Target: putative ferredoxin-2 from Entamoeba.

Target sequence: MSKVYHTDGKTITVNTDYCIGCGACVDICPTGVLDIVNKKSTPVNIDNCCKCRECTRVCPVDALTVD

Starting minibinder sequence: SKKEVRDAVADTIELIKEPAKEIIKEEFNEEVLEVIAELAKEIVKIGKEIEKDGKVKDPKKEVKKRVSDVIDKLIEKNSGKIKEFLKKAKDKIS

Predicted starting complex, target first:
């Protein structure tokens, strides 16, 4: 199952079946977009996203997409 | 610098993605995902330690060195296809 988070001009998709909450994406994000909620990576501040895609780079299971 | 350490972490994780995709295609289950995530968590932890230390001259080389040691320990704990994934991951970061 994938959850889609959208705001003006930004979309983050999280595949919650693949994500097991390792926290790598939370730690790498420079603007505090992500947090671990219910053991899954969750965009809690999507407006802060700068589309750097560092979170996608560090996810070993490719559970995150930033458009 | 902090950016240099973060780039080293991301580059190291990027190198293990191909072996991770291969084992997921072969055996999509919770045990496989947990080992992959454990390795990723350890890589991020090593980066945080290097940032906190502040005395490491070559973060990329040091990340690779410490990750290789982590993989060796994980290889000892695992068998079968998971062990083969770990060996491939070690080869990629060498």

All structures and outcomes here came from computational prediction, not from laboratory measurement.

## Variant 1: p.Arg6Lys

Had the binder taken on p.Arg6Lys, the predicted result would have been little change in binding. In the binder's first helix, Arg6 lay against target Ile28. Lysine kept that contact and added a salt bridge and a backbone hydrogen bond to target Asp27, while binder Ala40 lost touch with target Pro60. The new polar contacts brought no evident net benefit, and the starting design remained the reference, the best design so far.

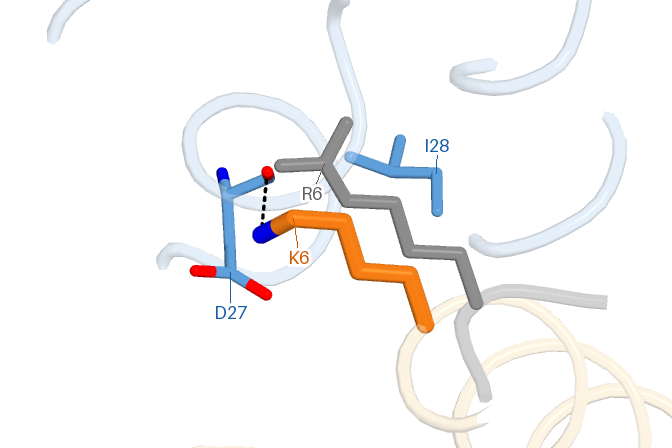
The p.Arg6Lys change beside target Asp27 and Ile28, with the old side chain gray, the new one orange and target residues blue. The close-ups each come from a single predicted structure, whose polar contacts are dashed; the discussion ignores those that don't recur across predictions.

## Variant 2: p.Ile13Met

If the binder took on p.Ile13Met, its engagement with the target was expected to be preserved. Isoleucine and methionine at this first-helix position both rested on target Val58 and Pro60, suggesting that either hydrophobic side chain could cover the patch in this design. The change was not kept.

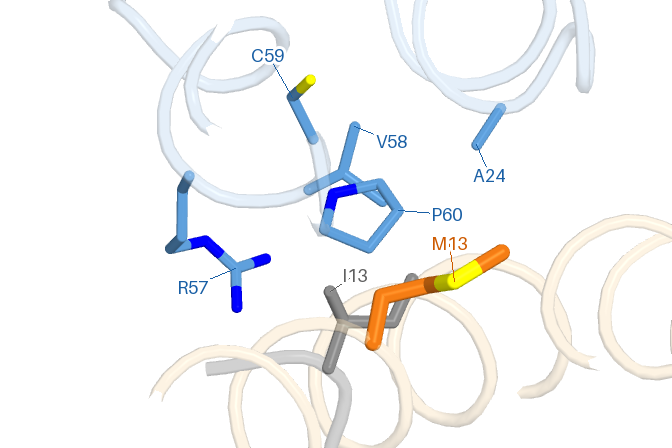
The p.Ile13Met change with target Ala24, Val58 and Pro60.

## Variant 3: p.Ala37Phe

Given p.Ala37Phe, binding was expected to diminish. Ala37, in the binder's second helix, touched only target Ile20, whereas phenylalanine also reached Cys22, Cys59, Pro60 and Val61. The wider contact did not explain the loss, although the ring may have been too bulky for the helix to sit comfortably. Alanine stayed.

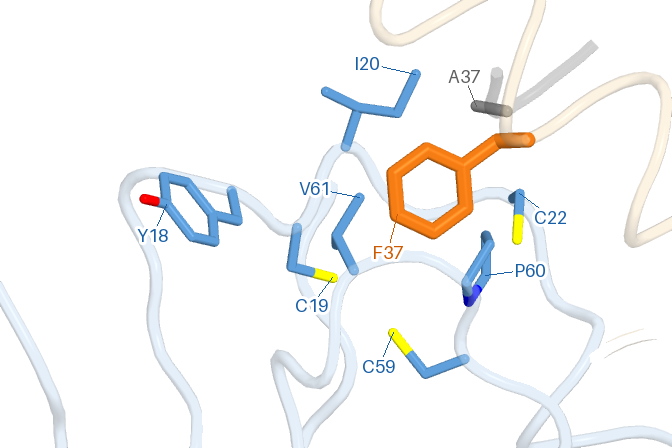
The p.Ala37Phe change among target Ile20, Cys22, Cys59, Pro60 and Val61.

## Variant 4: p.Leu33Phe

With p.Leu33Phe, predicted affinity stayed about where it was. In the binder's second helix, phenylalanine leaned on target Ile20 just as leucine had, and binder Ile36 now met that residue too. The larger ring found no additional partner, and the reference was unchanged.

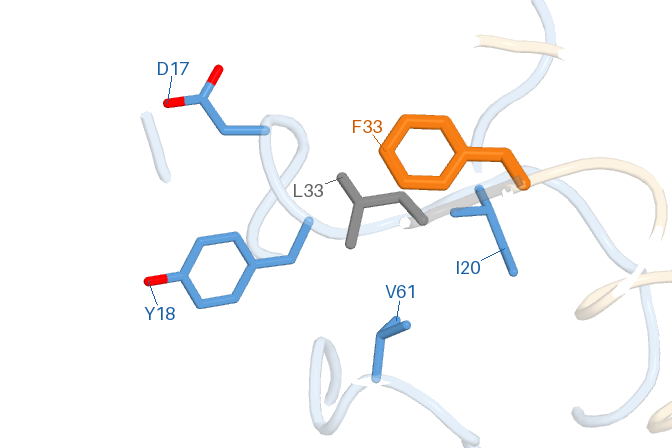
The p.Leu33Phe change near target Tyr18, Ile20 and Val61.

## Variant 5: p.Ile13Val

The p.Ile13Val variant was predicted to bind about as tightly as the reference. Valine, one carbon smaller than isoleucine, still reached target Val58 and Pro60, so the extra carbon appeared dispensable. The binder retained Ile13.

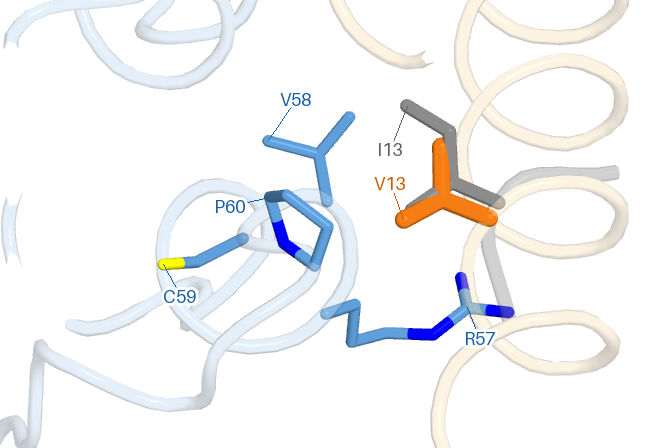
The p.Ile13Val change facing target Arg57 through Pro60.

## Variant 6: p.Lys17Arg

For p.Lys17Arg, the computed outcome was tighter binding than the reference. Lys17, in the binder's first helix, had hydrogen-bonded to the backbone of target Thr56 and Arg57, touched Pro60 and formed a salt bridge with Asp62. Arginine preserved these interactions, added a hydrogen bond to the backbone of target Cys59 and settled against Asp62.

Arginine's broad guanidinium group can donate hydrogen bonds in several directions, which plausibly suited this cluster of backbone carbonyls beside an acidic side chain. This variant became the reference.

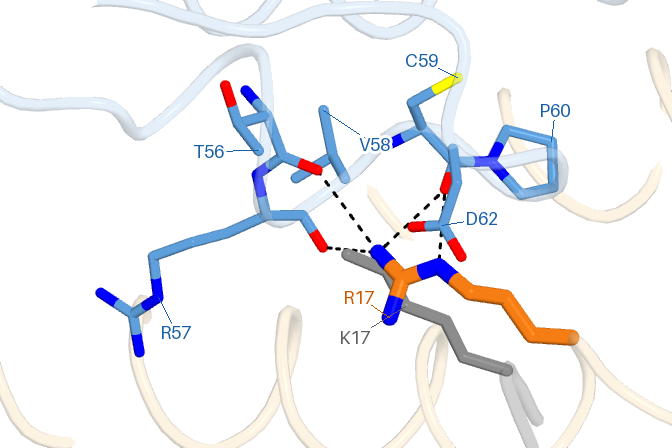
The p.Lys17Arg change with target Thr56, Arg57, Cys59, Pro60 and Asp62.

## Variant 7: p.Phe28Arg

Adding p.Phe28Arg resulted in a predicted improvement in binding. Phe28, in a binder loop, had touched target Tyr18 in the starting design but had no consistent partner in the reference. Arginine sat near the similarly charged target Lys40, and binder Arg17 lost its hydrogen bond to target Thr56. These contacts did not account for the gain. The change was carried forward alongside p.Lys17Arg.

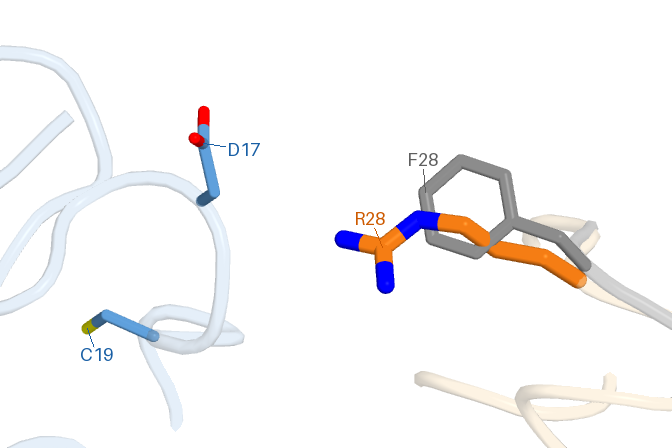
The p.Phe28Arg change near target Asp17 and Cys19.

## Variant 8: p.Asp7Tyr

If the binder took on p.Asp7Tyr, its engagement was expected to be impaired. In the reference, Asp7 on the binder's first helix formed a salt bridge with target Arg57. Tyrosine made no lasting contact with the target, so the likely cost was a charge pair removed with nothing to replace it. Aspartate was retained.

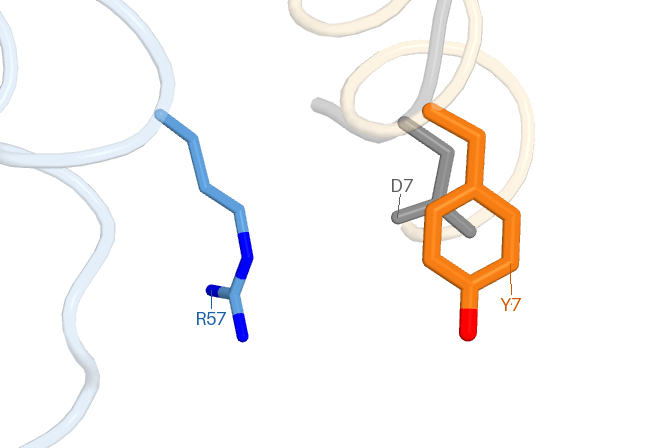
The p.Asp7Tyr change beside target Arg57.

## Variant 9: p.Ala10Leu/p.Lys41Arg

Given p.Ala10Leu/p.Lys41Arg, binding was expected to be essentially unaltered. In the first helix, binder Ala10 touched target Arg57, and leucine extended that contact to Glu54 and Val58. In the second, binder Lys41 lay against target Cys22 and paired with Asp27. Arginine stayed on Cys22 but traded the salt bridge for a hydrogen bond to that cysteine's backbone.

The changes could each have been neutral or could have offset one another. Neither was kept from this variant.

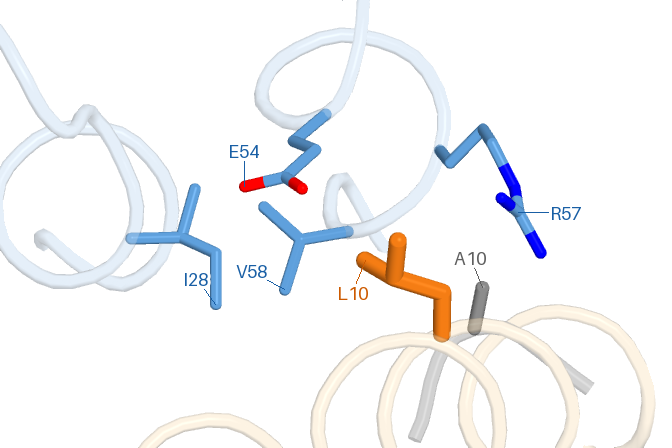
The p.Ala10Leu change with target Ile28, Glu54, Arg57 and Val58.

## Variant 10: p.Ile13Met

With p.Ile13Met, now in a binder carrying Arg17 and Arg28, predicted affinity fell. Binder Ile13 touched target Val58, and methionine reached Pro60 as well, so the contacts offered no clear reason. The same change had been neutral in the starting design, suggesting that its effect depended on the surrounding sequence. Isoleucine stayed.

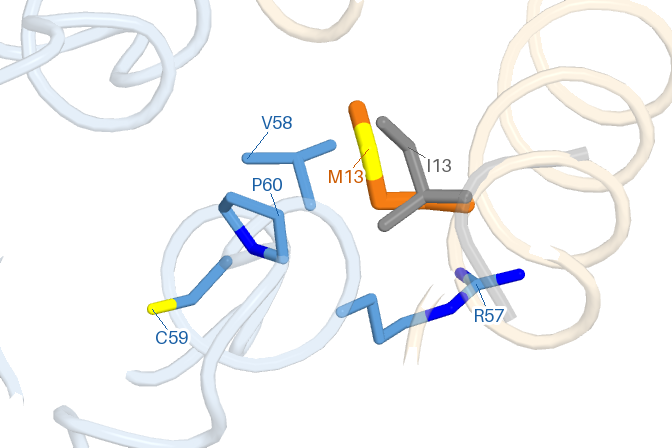
The p.Ile13Met change facing target Arg57 through Pro60.

## Variant 11: p.Val44Tyr

The p.Val44Tyr variant was predicted to bind far less tightly than the reference. Val44, in the binder's second helix, nestled among target Ala24, Ile28 and Val58. With tyrosine, the complex could not be modelled reliably, leaving its contacts unknown. A large ring with a polar tip probably did not fit this small hydrophobic hollow, and the change was dropped.

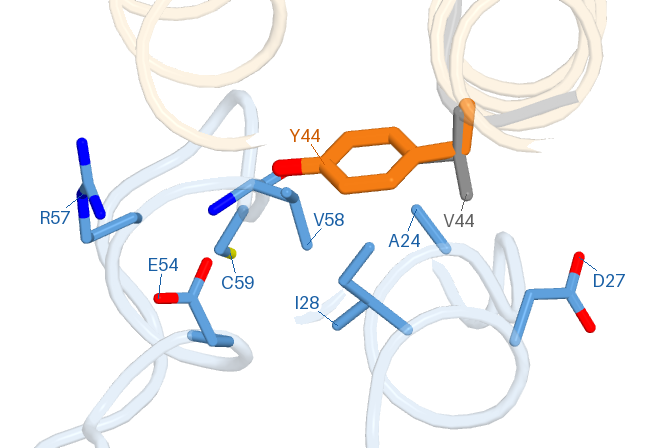
The p.Val44Tyr variant laid onto the reference's pose, with target Ala24, Asp27, Ile28 and Val58.

## Variant 12: p.Ala40Gly

For p.Ala40Gly, the computed outcome was much looser binding than the reference. The methyl group of binder Ala40 rested on target Pro60, whereas glycine only grazed target Ala24. Removing the methyl may have left a gap at the interface, and glycine's flexibility may also have destabilized the second helix. Alanine was retained.

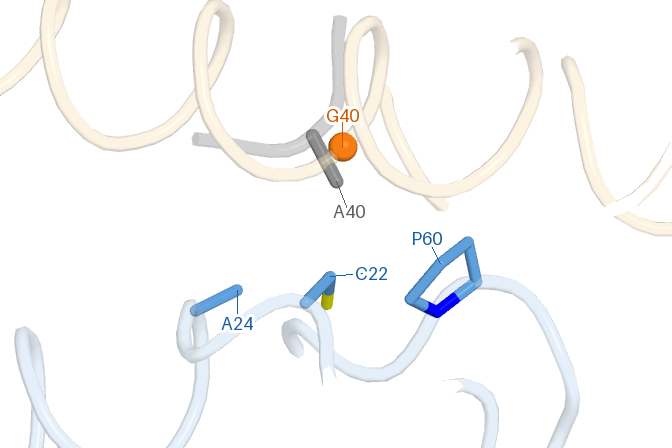
The p.Ala40Gly change near target Cys22, Ala24 and Pro60.

## Variant 13: p.Ala37Ser/p.Lys41Arg

Adding p.Ala37Ser/p.Lys41Arg resulted in a predicted improvement in binding. On the binder's second helix, Ser37 touched target Cys22, as alanine did in the reference. Binder Arg41 kept lysine's contact with target Cys22 and its salt bridge with Asp27, and also reached Gly23. Elsewhere, binder Arg17 regained its hydrogen bond to the backbone of target Thr56.

A small side chain and a long basic one may together have fitted this target loop better, but neither change was tested alone, so neither could be credited. Both entered the new reference.

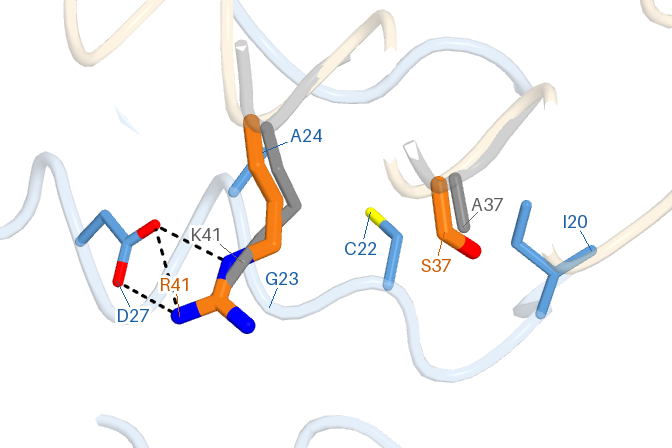
The p.Ala37Ser/p.Lys41Arg changes with target Ile20, Cys22, Gly23 and Asp27.

## Variant 14: p.Ala10Leu

If the binder took on p.Ala10Leu alone, its engagement was expected to be impaired. Leucine again spread beyond target Arg57 to Glu54 and Val58, and neighbouring binder residues gained polar contacts. However, binder Arg17 lost its hydrogen bond to target Thr56, binder Arg41 left target Gly23, and binder Val44 left target Ile28.

The extra bulk may have shifted how the binder sat, at a cost that was absent or offset in variant 9. The reference kept alanine.

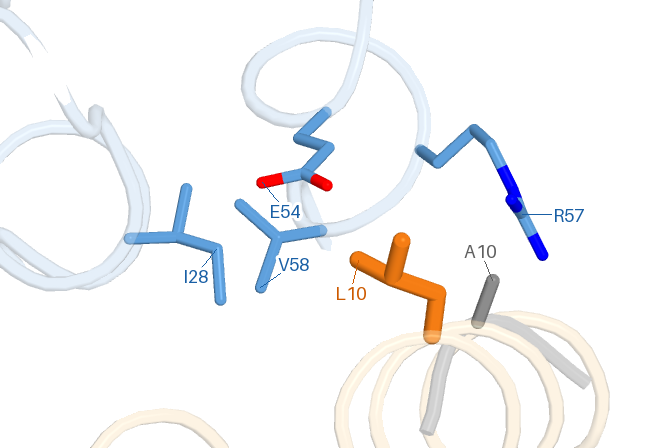
The p.Ala10Leu change among target Ile28, Glu54, Arg57 and Val58.

## Variant 15: p.Ile36Phe

Given p.Ile36Phe, binding was expected to be greatly diminished. Ile36, in the binder's second helix, bridged target Ile20 and Pro60, but phenylalanine met only Pro60. Binder Arg17 also stopped lying against target Pro60 and Asp62. The rigid ring seemed to fit poorly and to disturb the neighbouring site, and it was not kept.

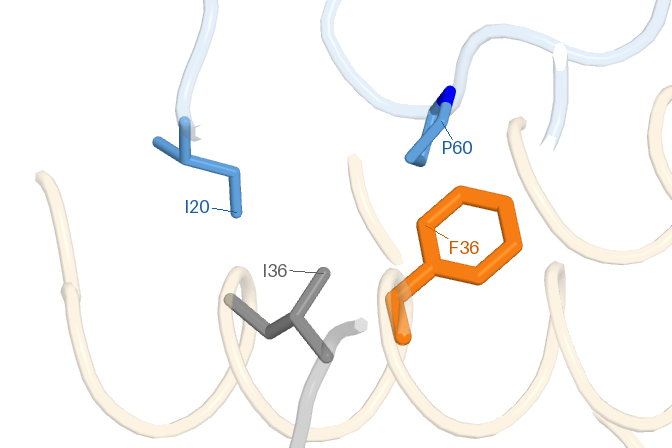
The p.Ile36Phe change with target Ile20 and Pro60.

## Variant 16: p.Ala10Leu/p.Arg17Lys

With p.Ala10Leu/p.Arg17Lys, modelled affinity fell. Binder Leu10 once more added target Glu54 and Val58 to its contact with Arg57, while binder Val44 lost touch with target Val58. Binder Lys17 reproduced all of arginine's contacts, so these alone did not explain the earlier preference for arginine.

Leucine had been unfavorable by itself, and lysine had trailed arginine before, so either change could have contributed. Both were dropped.

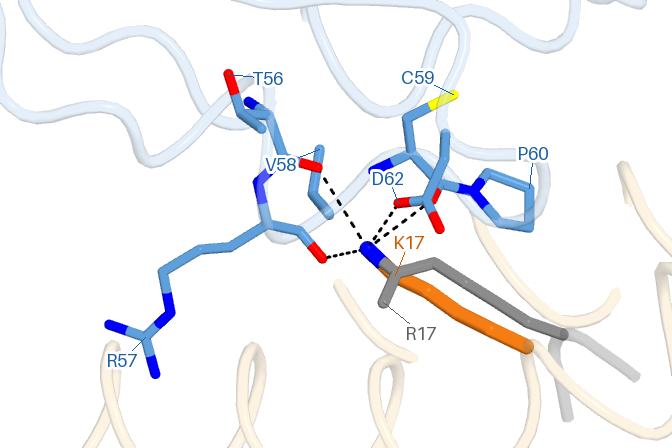
The p.Arg17Lys change with target Thr56, Arg57, Cys59, Pro60 and Asp62.

## Variant 17: p.Leu33Glu

The p.Leu33Glu variant was predicted to bind about as tightly as the reference. Glutamate kept leucine's contact with target Ile20, presumably through the nonpolar part of its side chain. Binder Arg28 gained hydrogen bonds to the backbone of target Asp17 and Cys19, while binder Arg17 lost its bond to target Thr56. As with phenylalanine, the position appeared tolerant, and leucine stayed.

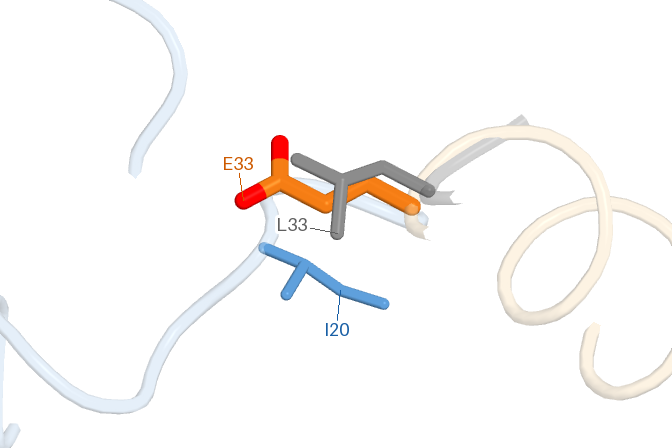
The p.Leu33Glu change beside target Ile20.

## Variant 18: p.Val44Met

For p.Val44Met, the computed outcome was far looser binding than the reference. Binder Val44 touched target Asp27, Ile28 and Val58, and methionine exchanged Asp27 for Ala24. Farther away, binder Lys21 no longer rested against target Val61 and Asp62. Because hydrophobic, flexible methionine fared badly just as tyrosine had, size seemed the likeliest problem. Valine was retained.

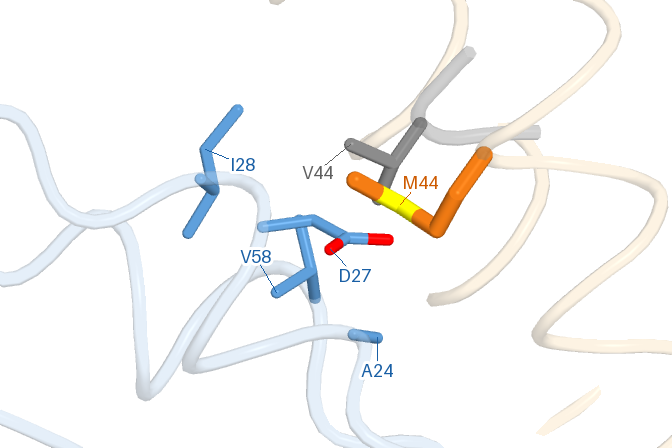
The p.Val44Met change among target Ala24, Asp27, Ile28 and Val58.

## Final design

The best design was variant 13, which carried p.Lys17Arg/p.Phe28Arg/p.Ala37Ser/p.Lys41Arg. It was predicted to bind far better than the starting design, and its interface was modelled with confidence.

Final sequence: SKKEVRDAVADTIELIREPAKEIIKEERNEEVLEVISELAREIVKIGKEIEKDGKVKDPKKEVKKRVSDVIDKLIEKNSGKIKEFLKKAKDKIS

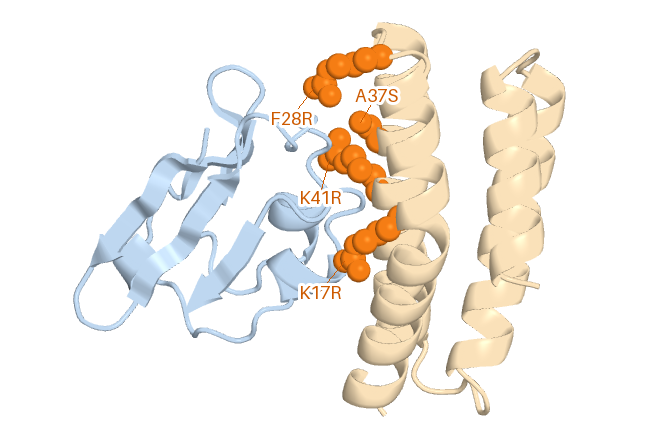
The whole final complex, with the target pale blue, the binder pale orange and the side chains that differ from the start as orange spheres.

## What the predictions favored

At the hydrophobic centre, the predictions favored closely fitting side chains of modest size: binder Ile36 across target Ile20 and Pro60, binder Ala40 on target Pro60, and binder Val44 against target Ile28 and Val58. Binder position 13, also on target Val58, accepted isoleucine or valine, with methionine less dependable. Position 33 tolerated aliphatic, aromatic and acidic residues.

Around that centre, they favored complementary charges. Arginine at binder position 17 engaged target Asp62 and the nearby backbone, and binder Asp7 paired with target Arg57. Binder Ser37 and Arg41 were favored as a pair along target Cys22, Gly23 and Asp27. Arginine was also preferred to phenylalanine at binder position 28, for no clear structural reason.

The predictions argued most strongly against larger residues at binder position 44, phenylalanine at 36 and glycine at 40. They also disfavored phenylalanine at 37, tyrosine at 7 and, as a lone change, leucine at 10. On this target, a bigger side chain that touched more residues often gave weaker predicted binding.